# Side-chain replacements in an antibody Fv against PqqA binding protein

The target was the PqqA binding protein from Acetobacteraceae.

Target sequence: MTPLTEQDSPGFTRGYRLQHDKVRDQWLIQAPERALIADPIAAIVLQLLDGKRSVASIIDELCSRFDAPRETIAHDVMALLSGLIEKRVLRL

Starting Fv: VH: QVQLQQPGTDLVKPGASVKLSCKASGYTFTEFIMHWVKQRPGQGLEWIGNIKPRKGTTNQNEKFKNKATLTVDKSSSTAYMHLSSLTSEDSAVYYCAIYGDDTAYWGQGTTLTVSS VL: DIVMTQSQKFMSTSVGDRVSVTCKASQNVNYLLAWYQQKPGQSPKALIYSASVRSSGVPDRFTGSGSGTDFTLTISDVQSEDLTEYFCEQTYSKPNTFGGGTKLEIK

Co-folded model of the target and the binder:
Amino acid sequence: MTPLTEQDSPGFTRGYRLQHDKVRDQWLIQAPERALIADPIAAIVLQLLDGKRSVASIIDELCSRFDAPRETIAHDVMALLSGLIEKRVLRL
Amino acid sequence: QVQLQQPGTDLVKPGASVKLSCKASGYTFTEFIMHWVKQRPGQGLEWIGNIKPRKGTTNQNEKFKNKATLTVDKSSSTAYMHLSSLTSEDSAVYYCAIYGDDTAYWGQGTTLTVSS
Amino acid sequence: DIVMTQSQKFMSTSVGDRVSVTCKASQNVNYLLAWYQQKPGQSPKALIYSASVRSSGVPDRFTGSGSGTDFTLTISDVQSEDLTEYFCEQTYSKPNTFGGGTKLEIK
Repeated sequence: MTPLTEQDSPGFTRGYRLQHDKVRDQWLIQAPERALIADPIAAIVLQLLDGKRSVASIIDELCSRFDAPRETIAHDVMALLSGLIEKRVLRL
Repeated sequence: QVQLQQPGTDLVKPGASVKLSCKASGYTFTEFIMHWVKQRPGQGLEWIGNIKPRKGTTNQNEKFKNKATLTVDKSSSTAYMHLSSLTSEDSAVYYCAIYGDDTAYWGQGTTLTVSS
Repeated sequence: DIVMTQSQKFMSTSVGDRVSVTCKASQNVNYLLAWYQQKPGQSPKALIYSASVRSSGVPDRFTGSGSGTDFTLTISDVQSEDLTEYFCEQTYSKPNTFGGGTKLEIK
């Protein structure tokens, strides 16, 4: 099992997708057997996943918006994405 | 709802200084970086710089280094841009903006006229 | 500074057409490219961020594509309210820089 790197370009595993519930203003990860609620920050990150852009590019996008150190943003993004890869929601 | 409130107009004489304001509401002021942009007719849009509200740290376009000074007042959720030694080249619309969660938000802009 | 070039200052189109506005960066900006719409007398309105992600509330007829140095904003099924000006912005390298703009006009 290879650790996630900033050069990787993860995408959603087949059968998983991000969906916006406009009525409740919530972002959901649609899974084959249930839906999972994504918190607002996770939703921003997940909207950028297309299997082509690198994790580094995602981190740089967030750094252009948020008043936070890059190290903090990178740690949080890497933790989020690694956890979802472990659950097979995302793939490399 | 996110809003960035700017005064609509300001008229000043050459050589004077002005302090333009941008009052933020509808979000946590210290969460997002605040940007300032100049627009002159026929000159397009020019990025002046930004300010990180937590510590007041700035990044400025070298072109505006001696013209603009960016500050914030966290207690009033207001960003300021001080423009000094005004000339006719400073007549423009000045915008504040943030890149929020799902879109960018821009103030309505302040139209500054420098006229003798 | 990274120069953002929109080679067409004016483009003629008709309602219902498909039109593409291009933006070229003088250096690699990865995906850190935004598109804005600006109507006369108004502040810019965000359309696309990170090259291809539509901002909230933006109609599906607006799509962004590209990475690196070559970027395209495509408007399918052009509406009369779309006949206005479009700018790109790169946020990869300081200072941020904007394209010169492309005005869409009635044919």

All structures and outcomes described here were computed predictions, and none was tested by experiment.

## Contacts with target R53 and the D60 to D67 stretch

Trial 1 replaced R with I at position H:54 and L with F at position L:32 (H: and L: mark the binder's heavy and light chains, each numbered sequentially; unprefixed residues are the target's). The predicted interaction with the target suffered greatly. H:R54 had hydrogen-bonded to D67, and L:L32 had rested against D60 and E61. The variant could not be placed reliably, so neither loss could be singled out.

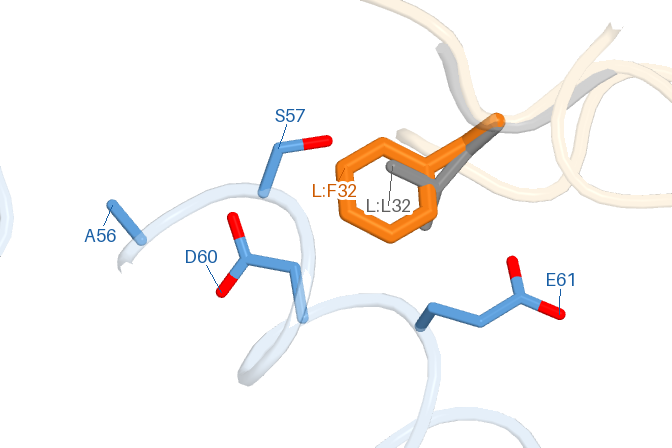
L to F at position L:32 near D60 and E61, overlaid on the parent's pose, with the old side chain gray, the new one orange and target residues blue. Dashes in these pictures mark polar contacts in a single prediction; the text counts only contacts that most of the models share.

In trial 2, F to W at position H:32 and Y to L at position L:31 left the Fv a far weaker predicted binder. The original rings had lain against R65 and F66, and against R53, respectively. No dependable pose emerged, so crowding by the larger tryptophan and loss of the tyrosine's flat face remained conjectures.

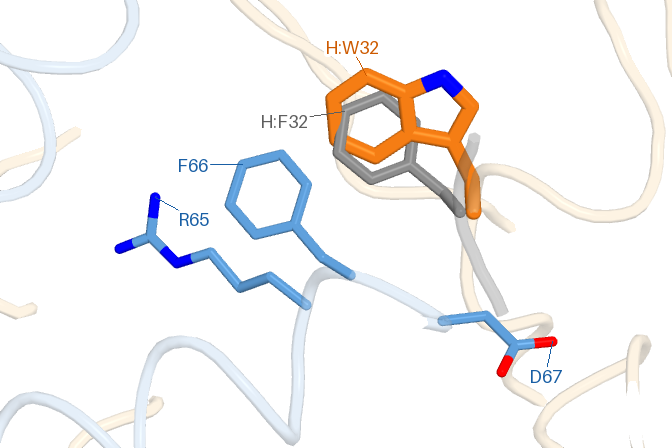
F to W at position H:32, with R65, F66 and D67.

Trial 3 paired R to M at position H:54 with Y to L at position L:49. The modelled interaction lost much of its strength against the parent, and its geometry became uncertain. Methionine could not reproduce arginine's hydrogen-bond donors near D67, and leucine removed a framework ring that had flanked R65. Either could have mattered.

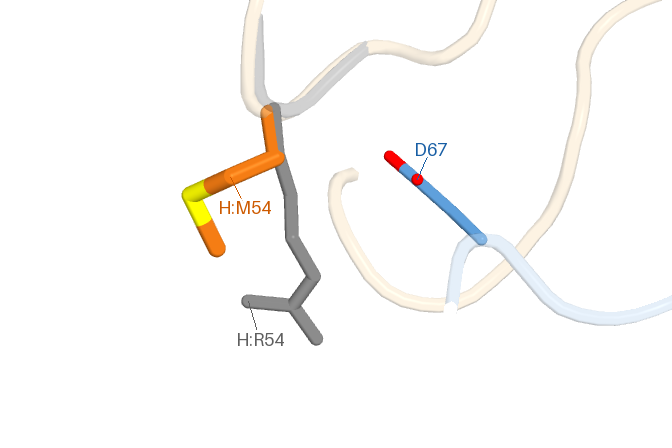
R to M at position H:54, beside D67.

For trial 4, the model suggested that F to R at position H:32 and G to L at position H:100 left affinity far lower than before. H:R32 still met F66 but no longer R65, plausibly because the two positive charges repelled. H:L100 lacked the glycine's backbone hydrogen bond to R65. Nearby, H:E31 lost its packing with F66, as did H:D101 with I44.

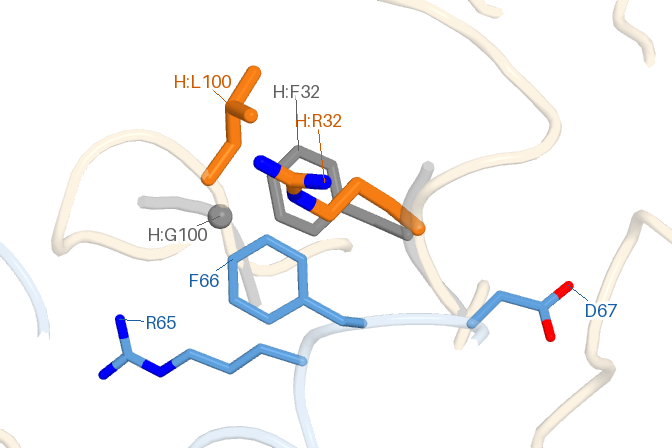
F to R at position H:32 and G to L at position H:100, with R65, F66 and D67.

Trial 5, Y to E at position L:31 with S to E at position L:50, was compared with the parent, and its predicted binding was judged far worse. Both glutamates kept contact with R53 and hydrogen-bonded to S57, and L:E50 formed a salt bridge with R53. However, L:E50 also lay close to E61, and that repulsion may have outweighed the new bonds.

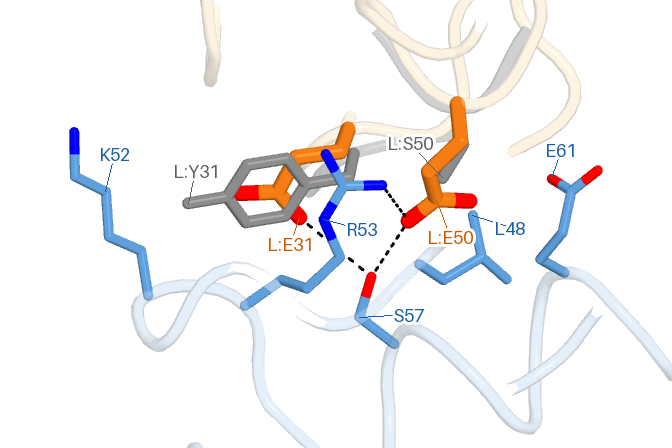
S to E at position L:50 and Y to E at position L:31, with L48, R53, S57 and E61.

In trial 6, the variant with E to I at position H:31 and F to D at position H:32 showed sharply reduced binding in the model. In the parent, both residues had leaned on F66, and H:F32 also on R65. The variant had no reliable pose, but exchanging a ring for a small charged group beside F66 was a plausible cause.

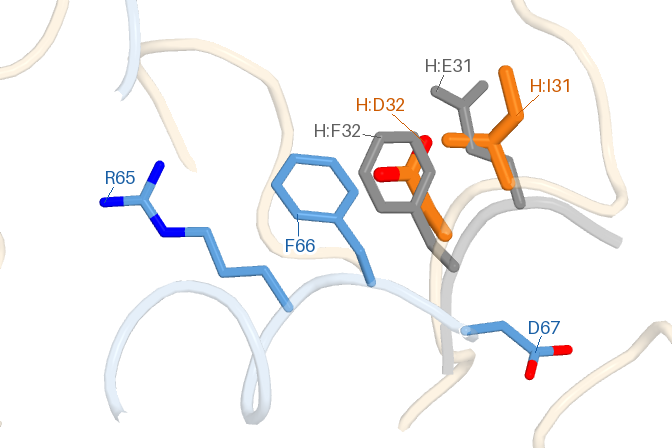
E to I at position H:31 and F to D at position H:32, with R65, F66 and D67.

## The interface rim and the surroundings of target R65

Trial 7 introduced V to I at position L:53 and P to T at position L:95, and the predicted interaction benefited. Isoleucine, like valine, only grazed Q47 and L48, and position L:95 made no consistent contact in either form. The contacts therefore did not explain the gain. This variant replaced the starting design as the parent.

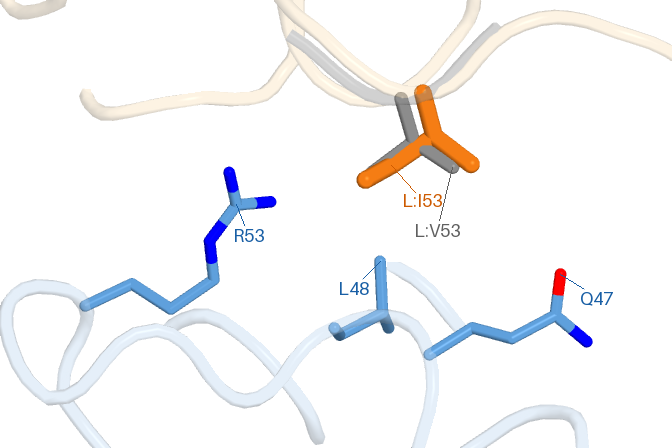
V to I at position L:53, with Q47, L48 and R53.

In trial 8, T to V at position H:30 and G to K at position H:100 left a much weaker binder by prediction. The faint contact of H:30 with D67 and the backbone bond from H:100 to R65 both vanished. The pose shifted, parting H:I33 from R65 and H:E31 from F66. Together with trial 4, this suggested little room for a large side chain at H:100, although neither trial isolated it.

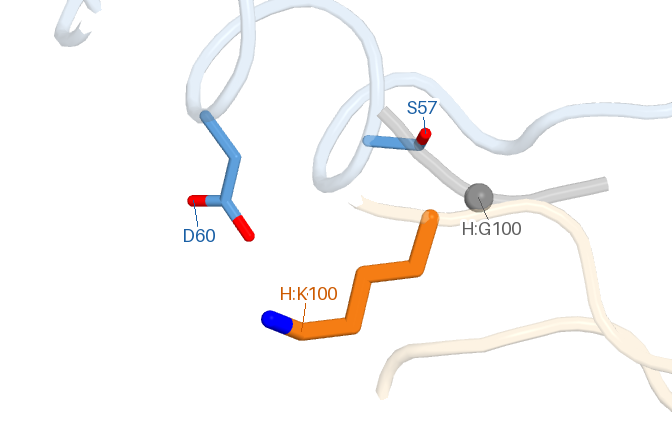
G to K at position H:100, with S57 and D60, and the parent overlaid on the new pose.

Trial 9 combined Y to S at position L:31 with the reversion I to V at position L:53. The computed interaction lost strength against the parent. L:S31 still touched R53 and added a hydrogen bond to it, while L:V53 only brushed Q47, L48 and R53. Meanwhile L:S50 traded a hydrogen bond to R53 for one to E61. That rearrangement, the missing ring or the reversion could each have contributed.

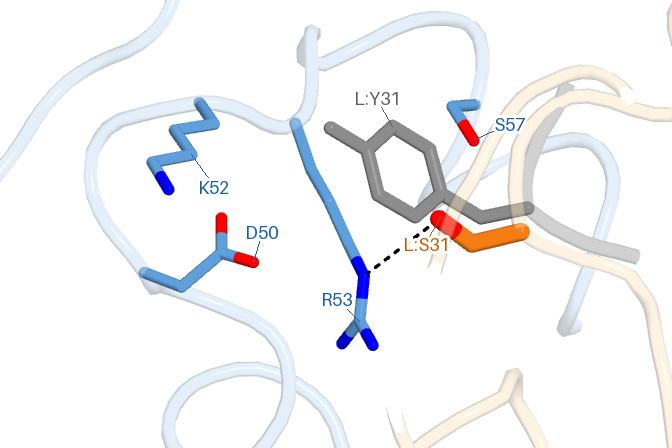
Y to S at position L:31, with D50, K52, R53 and S57.

For trial 10, the model indicated that P to R at position H:53 and Y to F at position H:99 left affinity much lower. H:R53 made a backbone hydrogen bond to D67 in place of the proline's packing, and H:F99 scarcely reached R65, against which the tyrosine had rested. Proline may have held its loop in shape, and the hydroxyl may have helped position the ring.

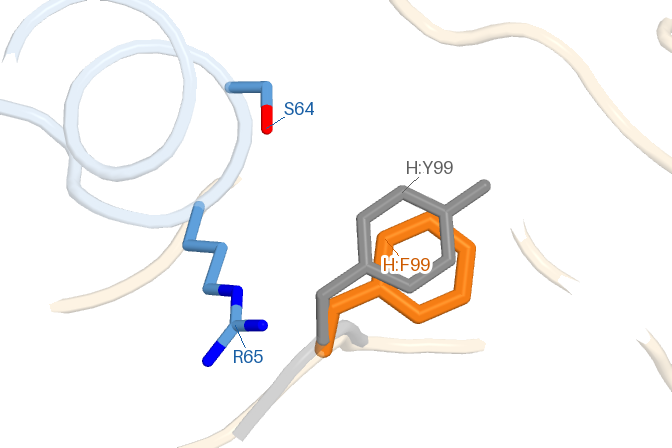
Y to F at position H:99, with S64 and R65.

## Target F66, D67 and the preceding helix

Trial 11 set E to L at position H:31 and D to P at position H:101 against the parent, and predicted binding was judged better. The contacts stayed the same: H:L31 met F66 and kept the main-chain bond with D67, while H:P101 met I44 and kept the backbone bond to R65. Nonpolar side chains probably suited these hydrophobic partners better than carboxylates had. Both replacements were carried forward.

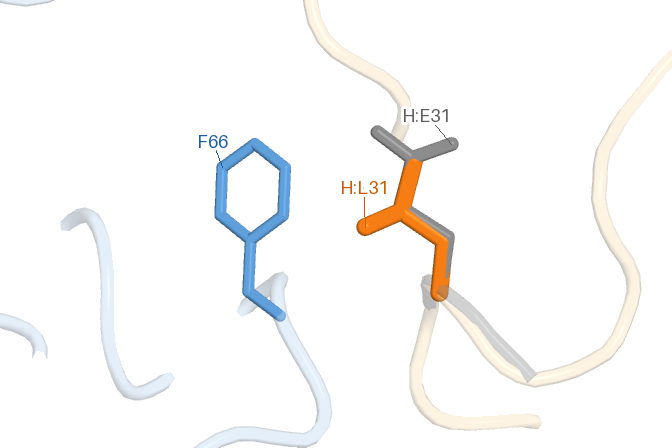
E to L at position H:31, beside F66.

In trial 12, the variant with K to R at position H:52 and N to D at position L:30 showed improved binding in the model. The lysine had merely lain against D67, whereas arginine added a salt bridge. L:D30 turned a glancing contact with S57 into a hydrogen bond, despite the like charge of nearby D60. Either new bond might have accounted for the gain, and both replacements entered the parent.

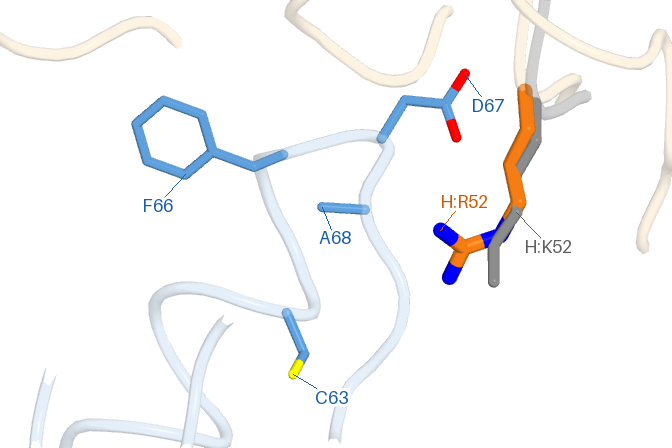
K to R at position H:52, with C63, F66, D67 and A68.

Trial 13 introduced I to D at position H:33 and R to A at position H:54, and the predicted interaction suffered severely. H:I33 had spanned R65, F66 and D67 and bonded to the main chain of R65, while H:R54 had held D67. No trustworthy pose remained. A new negative charge near D67, together with loss of the arginine, offered a likely explanation.

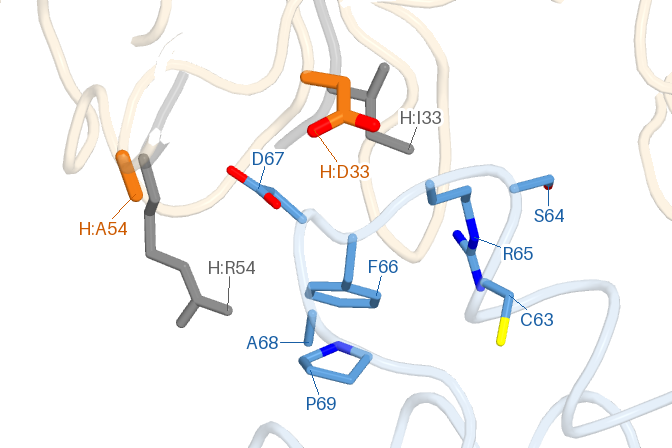
I to D at position H:33 and R to A at position H:54, overlaid on the parent's pose, with C63 through P69.

In trial 14, L to F at position H:31 and Y to D at position L:31 left the Fv a weaker predicted binder. H:F31 kept the main-chain bond with D67 but lost contact with F66, perhaps because the ring fitted less well than leucine. L:D31 exchanged packing on R53 for a salt bridge. Around it, L:D30 lost its bond to S57, and L:S50 lost a bond to R53 and its packing with E61, though it gained a hydrogen bond to E61.

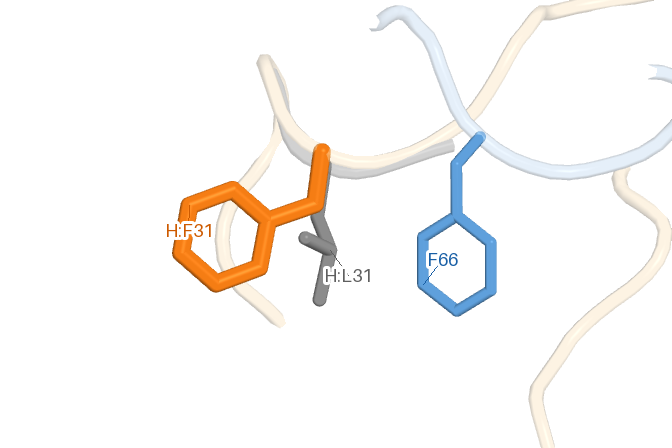
L to F at position H:31, beside F66.

Trial 15 paired Y to Q at position H:99 with T to Y at position L:91. The modelled interaction kept about the strength of the parent. H:Q99 preserved the packing against R65, and L:Y91 contacted S64 and hydrogen-bonded to E61, where threonine had only skimmed S64. The added contacts brought no evident net benefit, and the parent was retained.

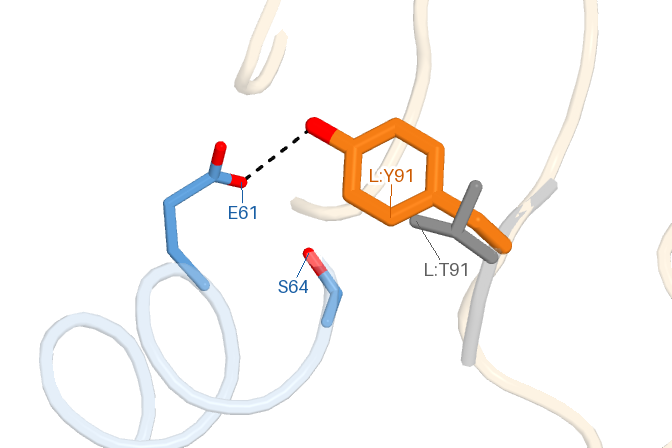
T to Y at position L:91, with E61 and S64.

## The whole interface

The best design came from trial 12 and was predicted to bind far better than the starting Fv. Its new residues were H:L31, H:R52, H:P101, L:D30, L:I53 and L:T95.

Final Fv: VH: QVQLQQPGTDLVKPGASVKLSCKASGYTFTLFIMHWVKQRPGQGLEWIGNIRPRKGTTNQNEKFKNKATLTVDKSSSTAYMHLSSLTSEDSAVYYCAIYGPDTAYWGQGTTLTVSS VL: DIVMTQSQKFMSTSVGDRVSVTCKASQNVDYLLAWYQQKPGQSPKALIYSASIRSSGVPDRFTGSGSGTDFTLTISDVQSEDLTEYFCEQTYSKTNTFGGGTKLEIK

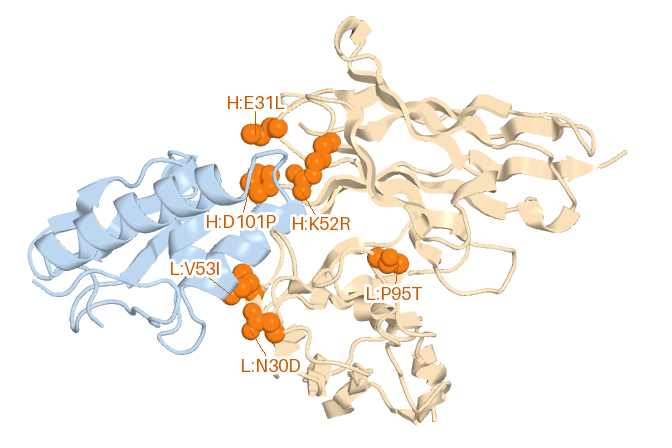
The final complex, with the target pale blue, the binder pale orange and side chains that differ from the start as orange spheres.

Because replacements came in pairs, preferences at single positions remained inferences. The predictions favored a heavy chain that gripped R65, F66 and D67, with backbone hydrogen bonds from H:31, H:33, H:100 and H:101. They favored nonpolar residues against F66 (H:L31, H:F32 and H:I33) and I44 (H:P101), and arginines on either side of H:P53 around D67. R65 was best flanked by L:Y49 and by a residue at H:99 that stayed in contact, whether tyrosine or glutamine. On the light chain, the favored arrangement put L:Y31 and the small polar L:S50 and L:S52 at R53, L:D30 at S57, and L:L32 against D60 and E61.

The predictions disfavored designs that enlarged H:G100, put charge at H:32 or H:33, or gave up H:P53, H:R54 or L:Y31. They also disfavored those with bulkier rings at H:31, H:32 or L:32, or acids at L:31 or L:50. Those acids could form a salt bridge with R53, but it came with nearby repulsion or lost neighboring bonds, and predicted binding fell.